Engineer: The target is a DUF924 domain-containing protein from Enterobacteriaceae, possibly just one domain of it. Its site spans several helices and loops, and the binder is a 93-residue minibinder.

Target sequence: MDYREILHFWFSELKPGQWFRQSNRTDTRIRTRFFDVWQAATRGELAGWRGNISGRLAEILVLDQFSRNLWRRDARAFTQDGMALVLAQEALRQPDFGALGRVRRNFILMPFMHAESAVIQAQALRLFDIPGNEQTLRTARQHHFLIAQFGRYPHRNAVLGRDSTPGELDFMARESFAFMKRPSG

Starting binder: MKLDPNKVYTDEERIEFLKEMVKEYGFDDESFEKLKKILENDDDVDELLKELTERELALYIHFLYLLNPDPIYPFYVANKFFGDRADDPFFKR

Modelled complex:
Amino acid sequence: MDYREILHFWFSELKPGQWFRQSNRTDTRIRTRFFDVWQAATRGELAGWRGNISGRLAEILVLDQFSRNLWRRDARAFTQDGMALVLAQEALRQPDFGALGRVRRNFILMPFMHAESAVIQAQALRLFDIPGNEQTLRTARQHHFLIAQFGRYPHRNAVLGRDSTPGELDFMARESFAFMKRPSG
Amino acid sequence: MKLDPNKVYTDEERIEFLKEMVKEYGFDDESFEKLKKILENDDDVDELLKELTERELALYIHFLYLLNPDPIYPFYVANKFFGDRADDPFFKR
């Protein structure tokens, strides 16, 4: 599989509103076309893609994003996050990292935002803080807030078989409630 | 309404859950039809979201939190449509 097929699918076939949305149709498209590529990526078999920054981005997308599309409400959505993060750290060291436009840069660095680590989250805030990136930086701050408060993402607890603390349960019960607690009807 | 944290729901099941939430929070059939259209349409989602009232959008964000163990998409929606108000601590209340 040519890594250019991954990039074409993600950046040309999908619209931005589809990237993070839970959609059974999109998930089926990924499973049908790219499940074998995902398996190869989890085994480290795509090292040949690391010859340039675009190939590195494609490998990271498969590990970080396709895992989430393939494994909804399943621990396997997160199993490859460590490998994706290490690959993103190595991508940052590449001479051609700076060739990425803002949107592609956001995706190659997304594993930093997904890390349940205060150290990595501090790095994510700096990495996403660039001109024109205000919406993504706001998202990174929201992720950082959760890790600063809880050391982890409380919404993952059930899927990962982790017992939530009383503080995490209280937080999850109050989400979005400013608009929903007493609907005016 | 109880969600199984490990179940992937069909589109039909998601629509039925949405219908229950619309009733529970006192929204009308017009709101339900707008939100149902959003669930059924992958290509024009962001344009359809622009047609929601703030109350309908907040219901949709809450719906997304209940169905997604990863907050990235509800954060995306909140940031895109509420802007600076998305830094409001409503996500931590």
């Amino acid at each position: 599989m040519d890594y250019r097929e991954i990039l074409h699918f993600w950046f040309s076939e999908l619209k931005p509103g589809q990237w993070f949305r839970q959609s059974n149709r999109t998930d089926t498209r990924i499973r049908t076309r790219f499940f074998d590529v995902w398996q190869a990526a989890t085994r480290g078999e795509l090292a040949g893609w690391r010859g340039n920054i675009s190939g590195r981005l494609a490998e990271i997308l498969v590990l970080d994003q396709f895992s989430r599309n393939l494994w909804r409400r399943d621990a396997r959505a997160f199993t490859q996050d460590g490998m994706a993060l290490v690959l993103a750290q190595e991508a940052l060291r590449q001479p051609d990292f700076g060739a990425l436009g803002r949107v592609r840069r956001n995706f190659i660095l997304m594993p930093f935002m997904h890390a349940e680590s205060a150290v990595i989250q501090a790095q994510a805030l700096r990495l996403f803080d660039i001109p024109g990136n205000e919406q993504t930086l706001r998202t990174a701050r929201q992720h950082h807030f959760l890790i600063a408060q809880f050391g982890r993402y409380p919404h993952r607890n059930a899927v990962l078989g982790r017992d939530s603390t009383p503080g995490e349960l209280d937080f999850m019960a109050r989400e979005s409630f400013a608009f929903m607690k007493r609907p005016s009807g | 309404m109880k969600l199984d944290p490990n179940k992937v729901y069909t589109d039909e099941e998601r629509i039925e859950f949405l219908k229950e939430m619309v009733k529970e929070y006192g929204f009308d059939d017009e709101s339900f039809e707008k939100l149902k259209k959003i669930l059924e349409n992958d290509d024009d989602v962001d344009e359809l979201l622009k047609e929601l009232t703030e109350r309908e959008l907040a219901l949709y964000i809450h719906f997304l939190y209940l169905l997604n163990p990863d907050p990235i998409y509800p954060f995306y929606v909140a940031n895109k449509f509420f802007g600076d108000r998305a830094d409001d601590p409503f996500f931590k209340r």

Analyst: The site mixes basic residues, including Arg21, Arg73 and Arg138, with hydrophobic ones such as Phe20, Phe179 and Met180. Every structure and effect we discuss comes from computational prediction, not measurement.

Engineer: Call the best binder so far the parent. The first round makes N41Q and N79D. Binder Asn41 grazes target Arg21, while Asn79 rests against target Arg138 and hydrogen-bonds to Thr139 and Gln142. Does the binder attach better?

Analyst: No, it is predicted to attach less well, so the starting design stays the parent. Gln41 makes a backbone hydrogen bond to target Arg21. Asp79 forms a salt bridge with target Arg138 but gives up the asparagine's hydrogen bonds. That may be a poor trade, though this round cannot separate the mutations.

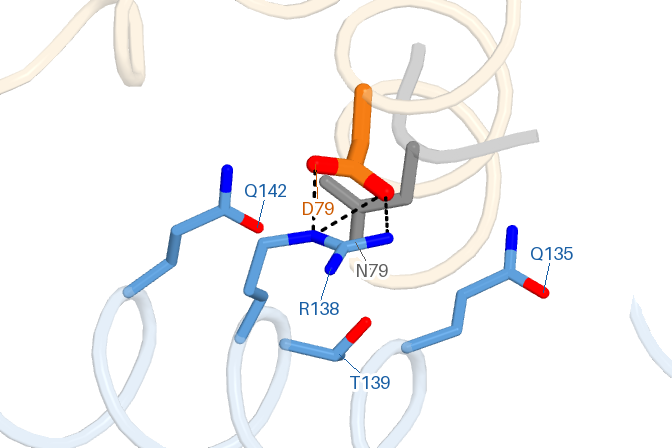
Binder N79D, with the old side chain gray, the new one orange, and target Gln135, Arg138, Thr139 and Gln142 blue. The close-ups each come from a single predicted structure, whose polar contacts are dashed; the description keeps to bonds found in a majority of the models.

Engineer: Next are N6F and Y73M. Binder Asn6 brushes target Arg73, Ala158 and Val159, and Tyr73 lies against target Phe20 and Arg21. Does this variant enhance binding?

Analyst: No, it sharply reduces predicted binding. Phe6 settles on target Ala158 and Met73 keeps the tyrosine's partners, but the binder's links to target Lys15 disappear. Methionine may replace a flat ring poorly, although either mutation could be responsible.

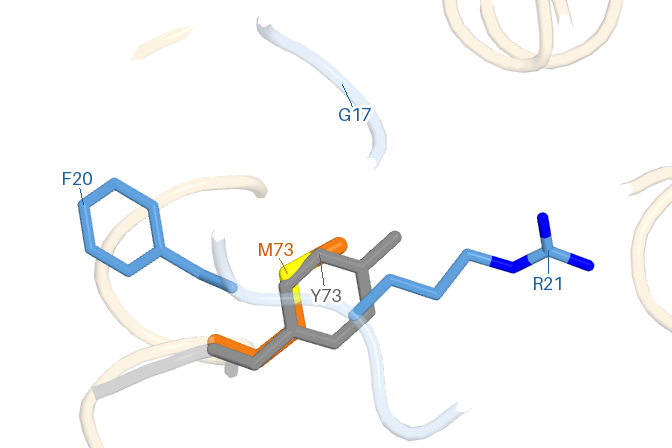
Binder Y73M with target Gly17, Phe20 and Arg21.

Engineer: Now K7W and D46L. Binder Lys7 has a backbone hydrogen bond to target Arg73, and Asp46 just reaches target Gly17. Does binding go down?

Analyst: Yes, in the prediction it does. Trp7 keeps the backbone bond and Leu46 packs against target Pro16 and Gly17, while binder Leu66 loses its bond to target Arg73. The added packing apparently does not repay replacing charged residues with hydrophobic ones.

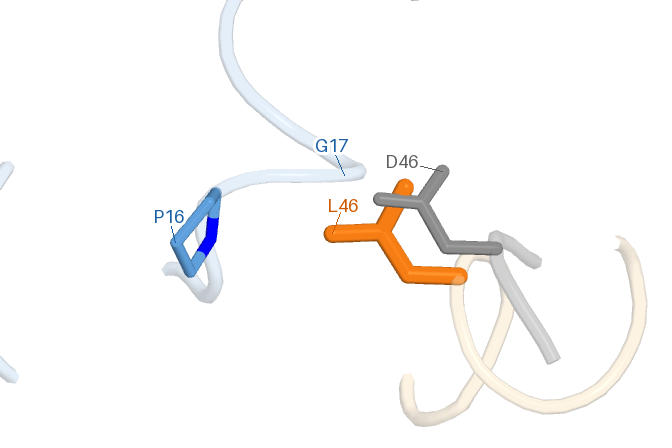
Binder D46L with target Pro16 and Gly17.

Engineer: G26H changes a binder loop glycine that has no lasting target contact. What is the expected outcome?

Analyst: Binding is likely comparable to the parent's. Histidine finds no stable partner either, which may explain it. Ties, like losses, are not carried forward.

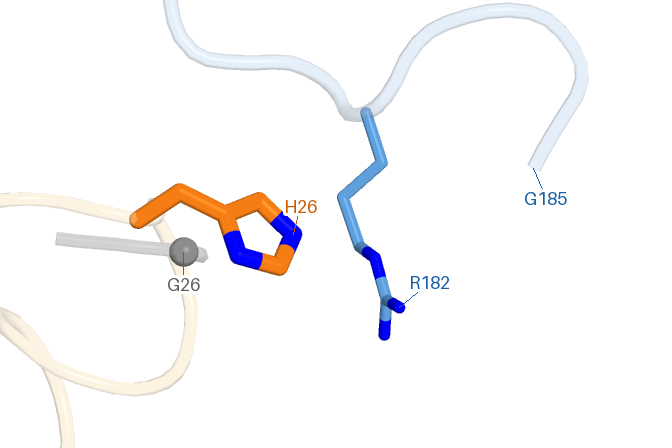
Binder G26H with target Arg182 and Gly185.

Engineer: I38E comes with L67G. Binder Ile38 and Leu67 make backbone hydrogen bonds to target Arg21 and Arg73, respectively. How does this stack up against the parent?

Analyst: Far behind it in modelled binding. Both bonds give way to glancing contact, and the binder shifts on the target. The original side chains may hold the backbone in position for those bonds, but their separate roles are unresolved.

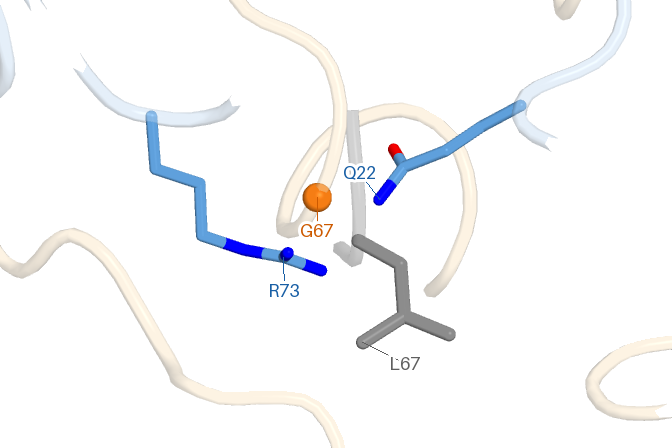
Binder L67G with target Gln22 and Arg73.

Engineer: Take V45Q and H62I. Binder Val45 leans on target Arg21, and His62, in the fourth helix, on target Phe177 and Met180. Is attachment better afterward?

Analyst: No, it is computed to be weaker. Gln45 still meets target Arg21, and Ile62 touches target Ser176, Phe179 and Met180 but not Phe177. Losing the histidine ring or making position 45 polar could each spoil the fit.

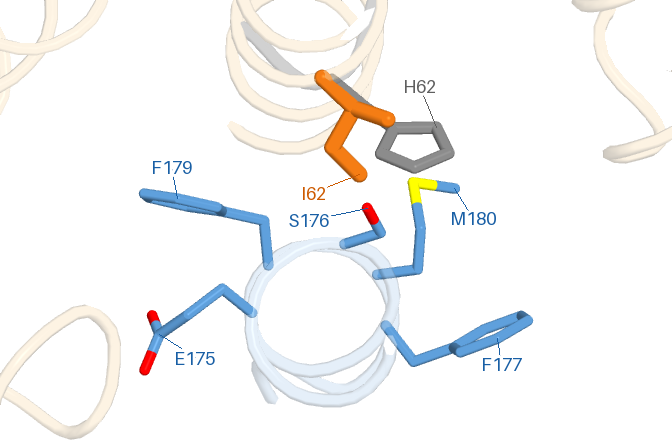
Binder H62I with target Ser176, Phe177, Phe179 and Met180.

Engineer: G26R and K92L alter binder loop residues with no persistent target contact. Do they enhance binding?

Analyst: No, predicted binding is essentially unaltered. Arg26 only skims target Arg182, and Leu92 has no regular partner. Both positions seem peripheral.

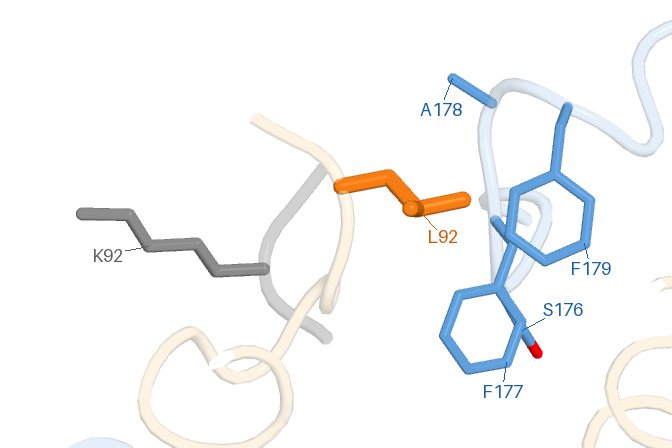
Binder K92L with target Ser176, Phe177, Ala178 and Phe179, the old binder overlaid on the new pose.

Engineer: D87E lengthens binder Asp87, a loop residue salt-bridged to target Arg138. Does binding drop?

Analyst: No, it is predicted to stay level. Glu87 no longer holds on to the target, so the bridge looks dispensable, or new contacts elsewhere make up for it.

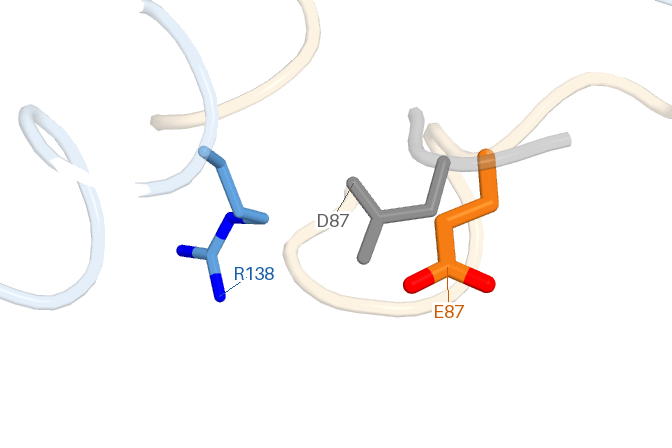
Binder D87E with target Arg138.

Engineer: N79D now comes alone, replacing the fifth-helix asparagine that touches target Arg138 and hydrogen-bonds to Thr139 and Gln142. What should we expect?

Analyst: Binding is likely impaired relative to the parent. Asp79 gains a salt bridge to target Arg138 and a hydrogen bond to Gln135, but again loses the original bonds. An amide can both donate and accept hydrogen bonds, whereas a carboxylate only accepts, so the neutral residue probably suits this polar patch better.

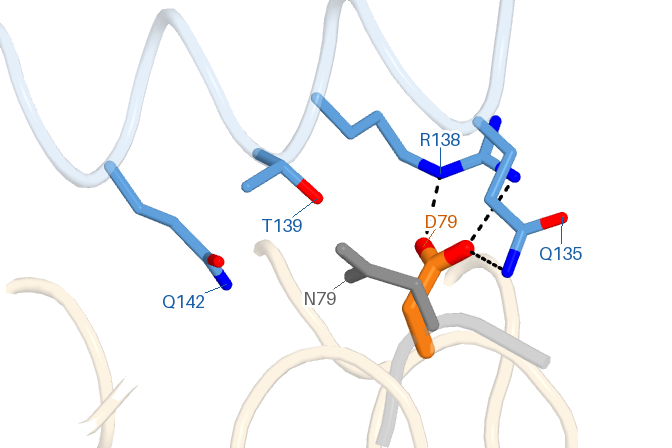
Binder N79D with target Gln135, Arg138, Thr139 and Gln142.

Engineer: In D46T with F91N, binder Asp46 and Phe91 start out in faint contact with target Gly17 and Gln142, respectively. How does the variant compare?

Analyst: Roughly level in predicted binding. Thr46 grazes target Gly17 and Asn91 grazes target Phe145, suggesting that neither position bears much load.

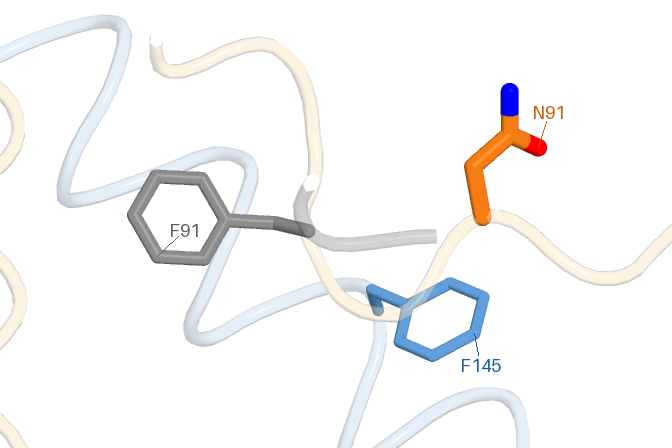
Binder F91N with target Phe145, the old binder overlaid on the new pose.

Engineer: L59N replaces binder Leu59, which sits in the fourth helix against target Met180. Does the binder attach better?

Analyst: No, it is expected to attach about as before. Asn59 loses that contact, but binder Ile61 picks up target Phe177 and Tyr65 hydrogen-bonds to target His155, which may compensate.

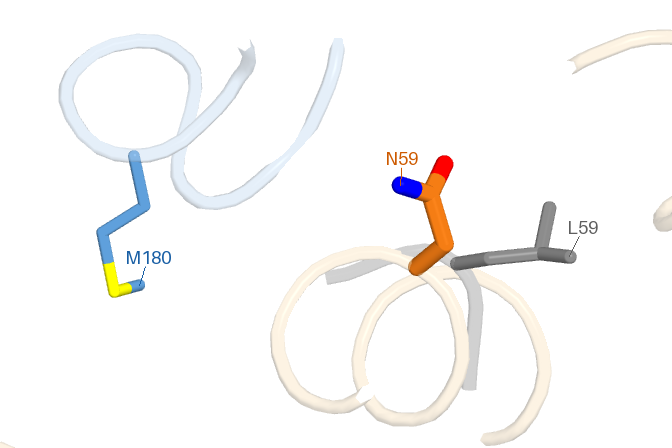
Binder L59N with target Met180.

Engineer: Y73W is paired with D87E. Binder Tyr73 rests on target Phe20 and Arg21, and Asp87 bridges to target Arg138. Does the pair enhance binding?

Analyst: No, it reduces modelled binding. Trp73 keeps the same partners, and Glu87 touches target Arg138 without a salt bridge. Since D87E alone is neutral, suspicion falls on the tryptophan.

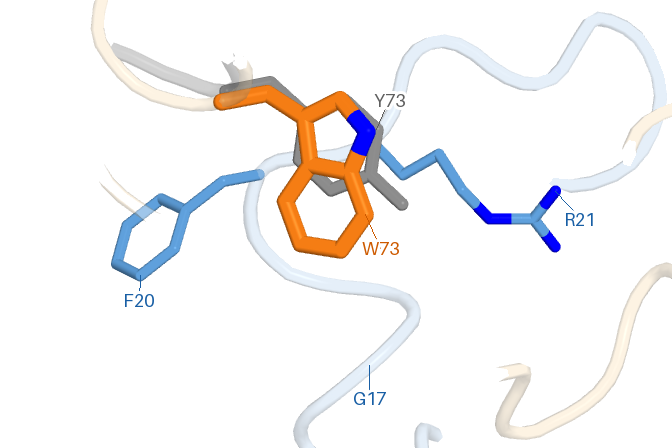
Binder Y73W with target Gly17, Phe20 and Arg21.

Engineer: And Y73W by itself, changing only that fifth-helix ring against target Phe20 and Arg21? Does binding fall?

Analyst: Yes, it is predicted to fall. Trp73 still contacts both, but binder Ile38 and Leu39 lose their backbone hydrogen bonds to target Arg21. The larger ring may disturb that arginine. Together with the methionine variant, this suggests that tyrosine's particular shape matters more than hydrophobicity alone.

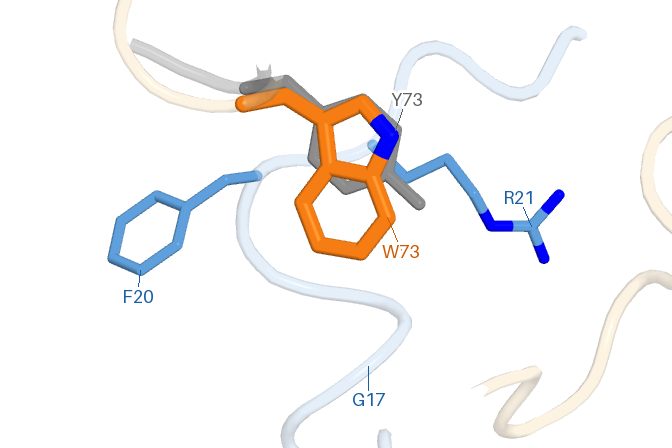
Binder Y73W beside target Gly17, Phe20 and Arg21.

Engineer: N68D changes binder Asn68, a loop residue lightly touching target Gln22 and Arg73. What is the expected result?

Analyst: Binding is likely improved, and this becomes the parent. Asp68 now nestles against target Gln22. A negative charge may suit the nearby target Arg72 and Arg73, though it forms no salt bridge, so the contacts explain the gain only partly.

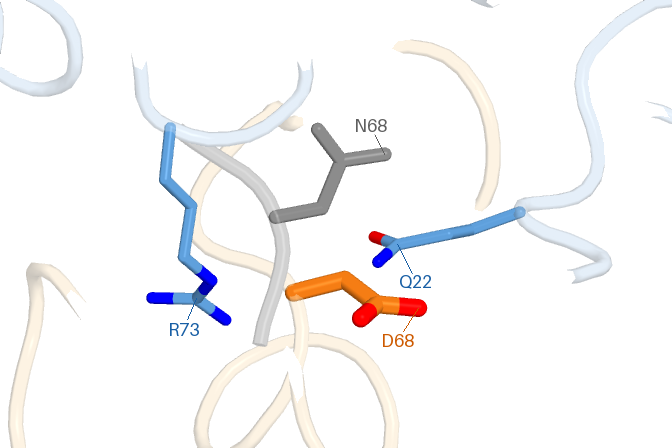
Binder N68D with target Gln22 and Arg73.

Engineer: P69T changes the neighboring binder residue, Pro69, which in this parent only brushes target Arg73 and His155. How does it stack up?

Analyst: Ahead in predicted binding, so it joins N68D in the parent. Thr69 packs against target Arg73 and Val159. Removing proline's rigid ring may let the loop settle closer.

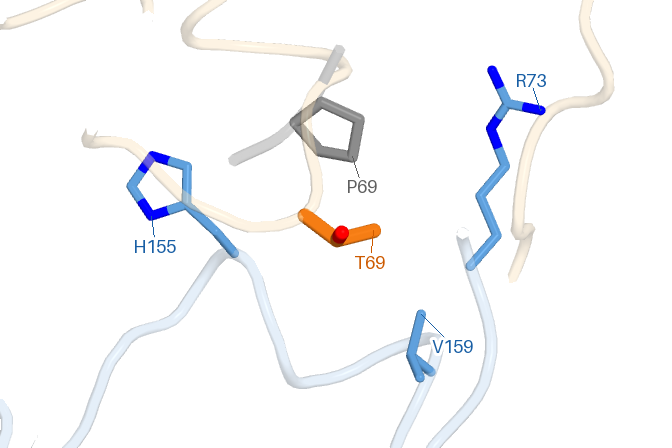
Binder P69T with target Arg73, His155 and Val159.

Engineer: Next come E54L and T69D. Binder Glu54 skims target Phe179, and Thr69 lies against target Arg73 and Val159. Does the binder attach better than before?

Analyst: Yes, it is predicted to, and both mutations carry forward. The pose shifts, leaving Leu54 without a lasting target contact. Asp69 forms a salt bridge with target Arg72, a backbone hydrogen bond to Gln22 and a hydrogen bond to the backbone of Arg73. That network is a plausible cause, and aspartate, like threonine, lacks proline's constraint. Still, neither mutation is tested alone.

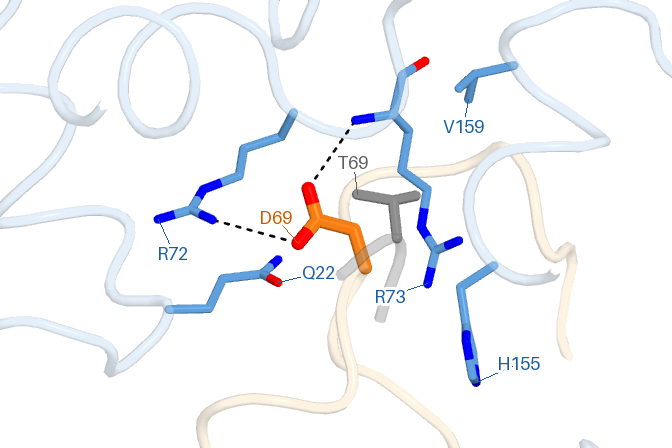
Binder T69D with target Gln22, Arg72, Arg73, His155 and Val159.

Engineer: R14L and E24Y both lie in the binder's first helix. Arg14 now only grazes target Gln22, and Glu24 rests on target Pro183. Do they enhance binding?

Analyst: No, they greatly reduce computed binding and are dropped. Leu14 hardly reaches target Asn24, Tyr24 loses touch with the target, and binder Val8 comes off target Arg72 and Arg73. The helix may help position the binder's N-terminal loop, but the old residues' modest contacts do not explain so large a loss.

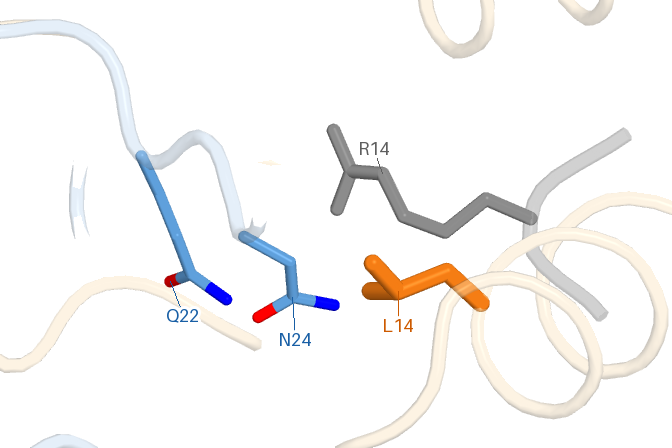
Binder R14L with target Gln22 and Asn24.

Engineer: Which design is best overall?

Analyst: The one carrying E54L, N68D and P69D, the last reached by way of threonine. Its predicted binding is far better than the starting design's, and its interface is modelled with confidence.

Final binder: MKLDPNKVYTDEERIEFLKEMVKEYGFDDESFEKLKKILENDDDVDELLKELTLRELALYIHFLYLLDDDPIYPFYVANKFFGDRADDPFFKR

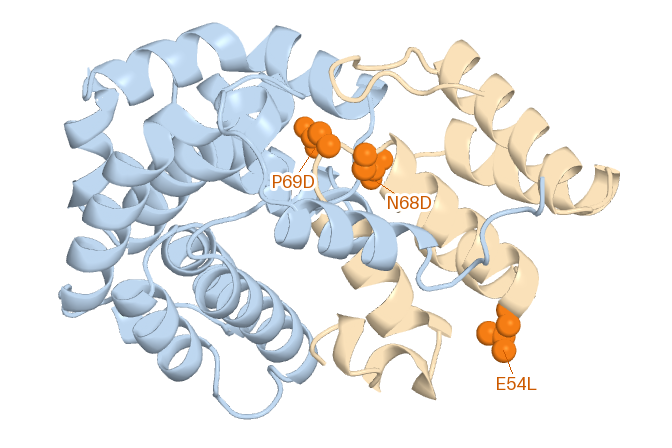
The final complex, with the target pale blue, the binder pale orange and the side chains that differ from the start as orange spheres.

Engineer: So what does this target want from a binder?

Analyst: The predictions favor small acidic side chains at binder positions 68 and 69, facing target Gln22, Arg72 and Arg73. They favor keeping tyrosine at 73 against target Phe20 and Arg21, and neutral asparagine at 79 beside target Arg138. In the best design, binder Asp42 also pairs with target Arg21 and Arg25, while Ala58, Ile61, His62 and Phe82 cover the target's hydrophobic Phe177, Phe179 and Met180. Binder positions 26, 59, 87, 91 and 92 tolerate the substitutions tried but gain nothing.

The predictions argue against tryptophan at 73 and aspartate at 79, so neither a larger ring nor a new salt bridge guarantees a gain. On the less certain evidence of paired mutations, they also discourage methionine at 73, glycine at 67, glutamate at 38, and hydrophobic replacements for binder Arg14 and Glu24.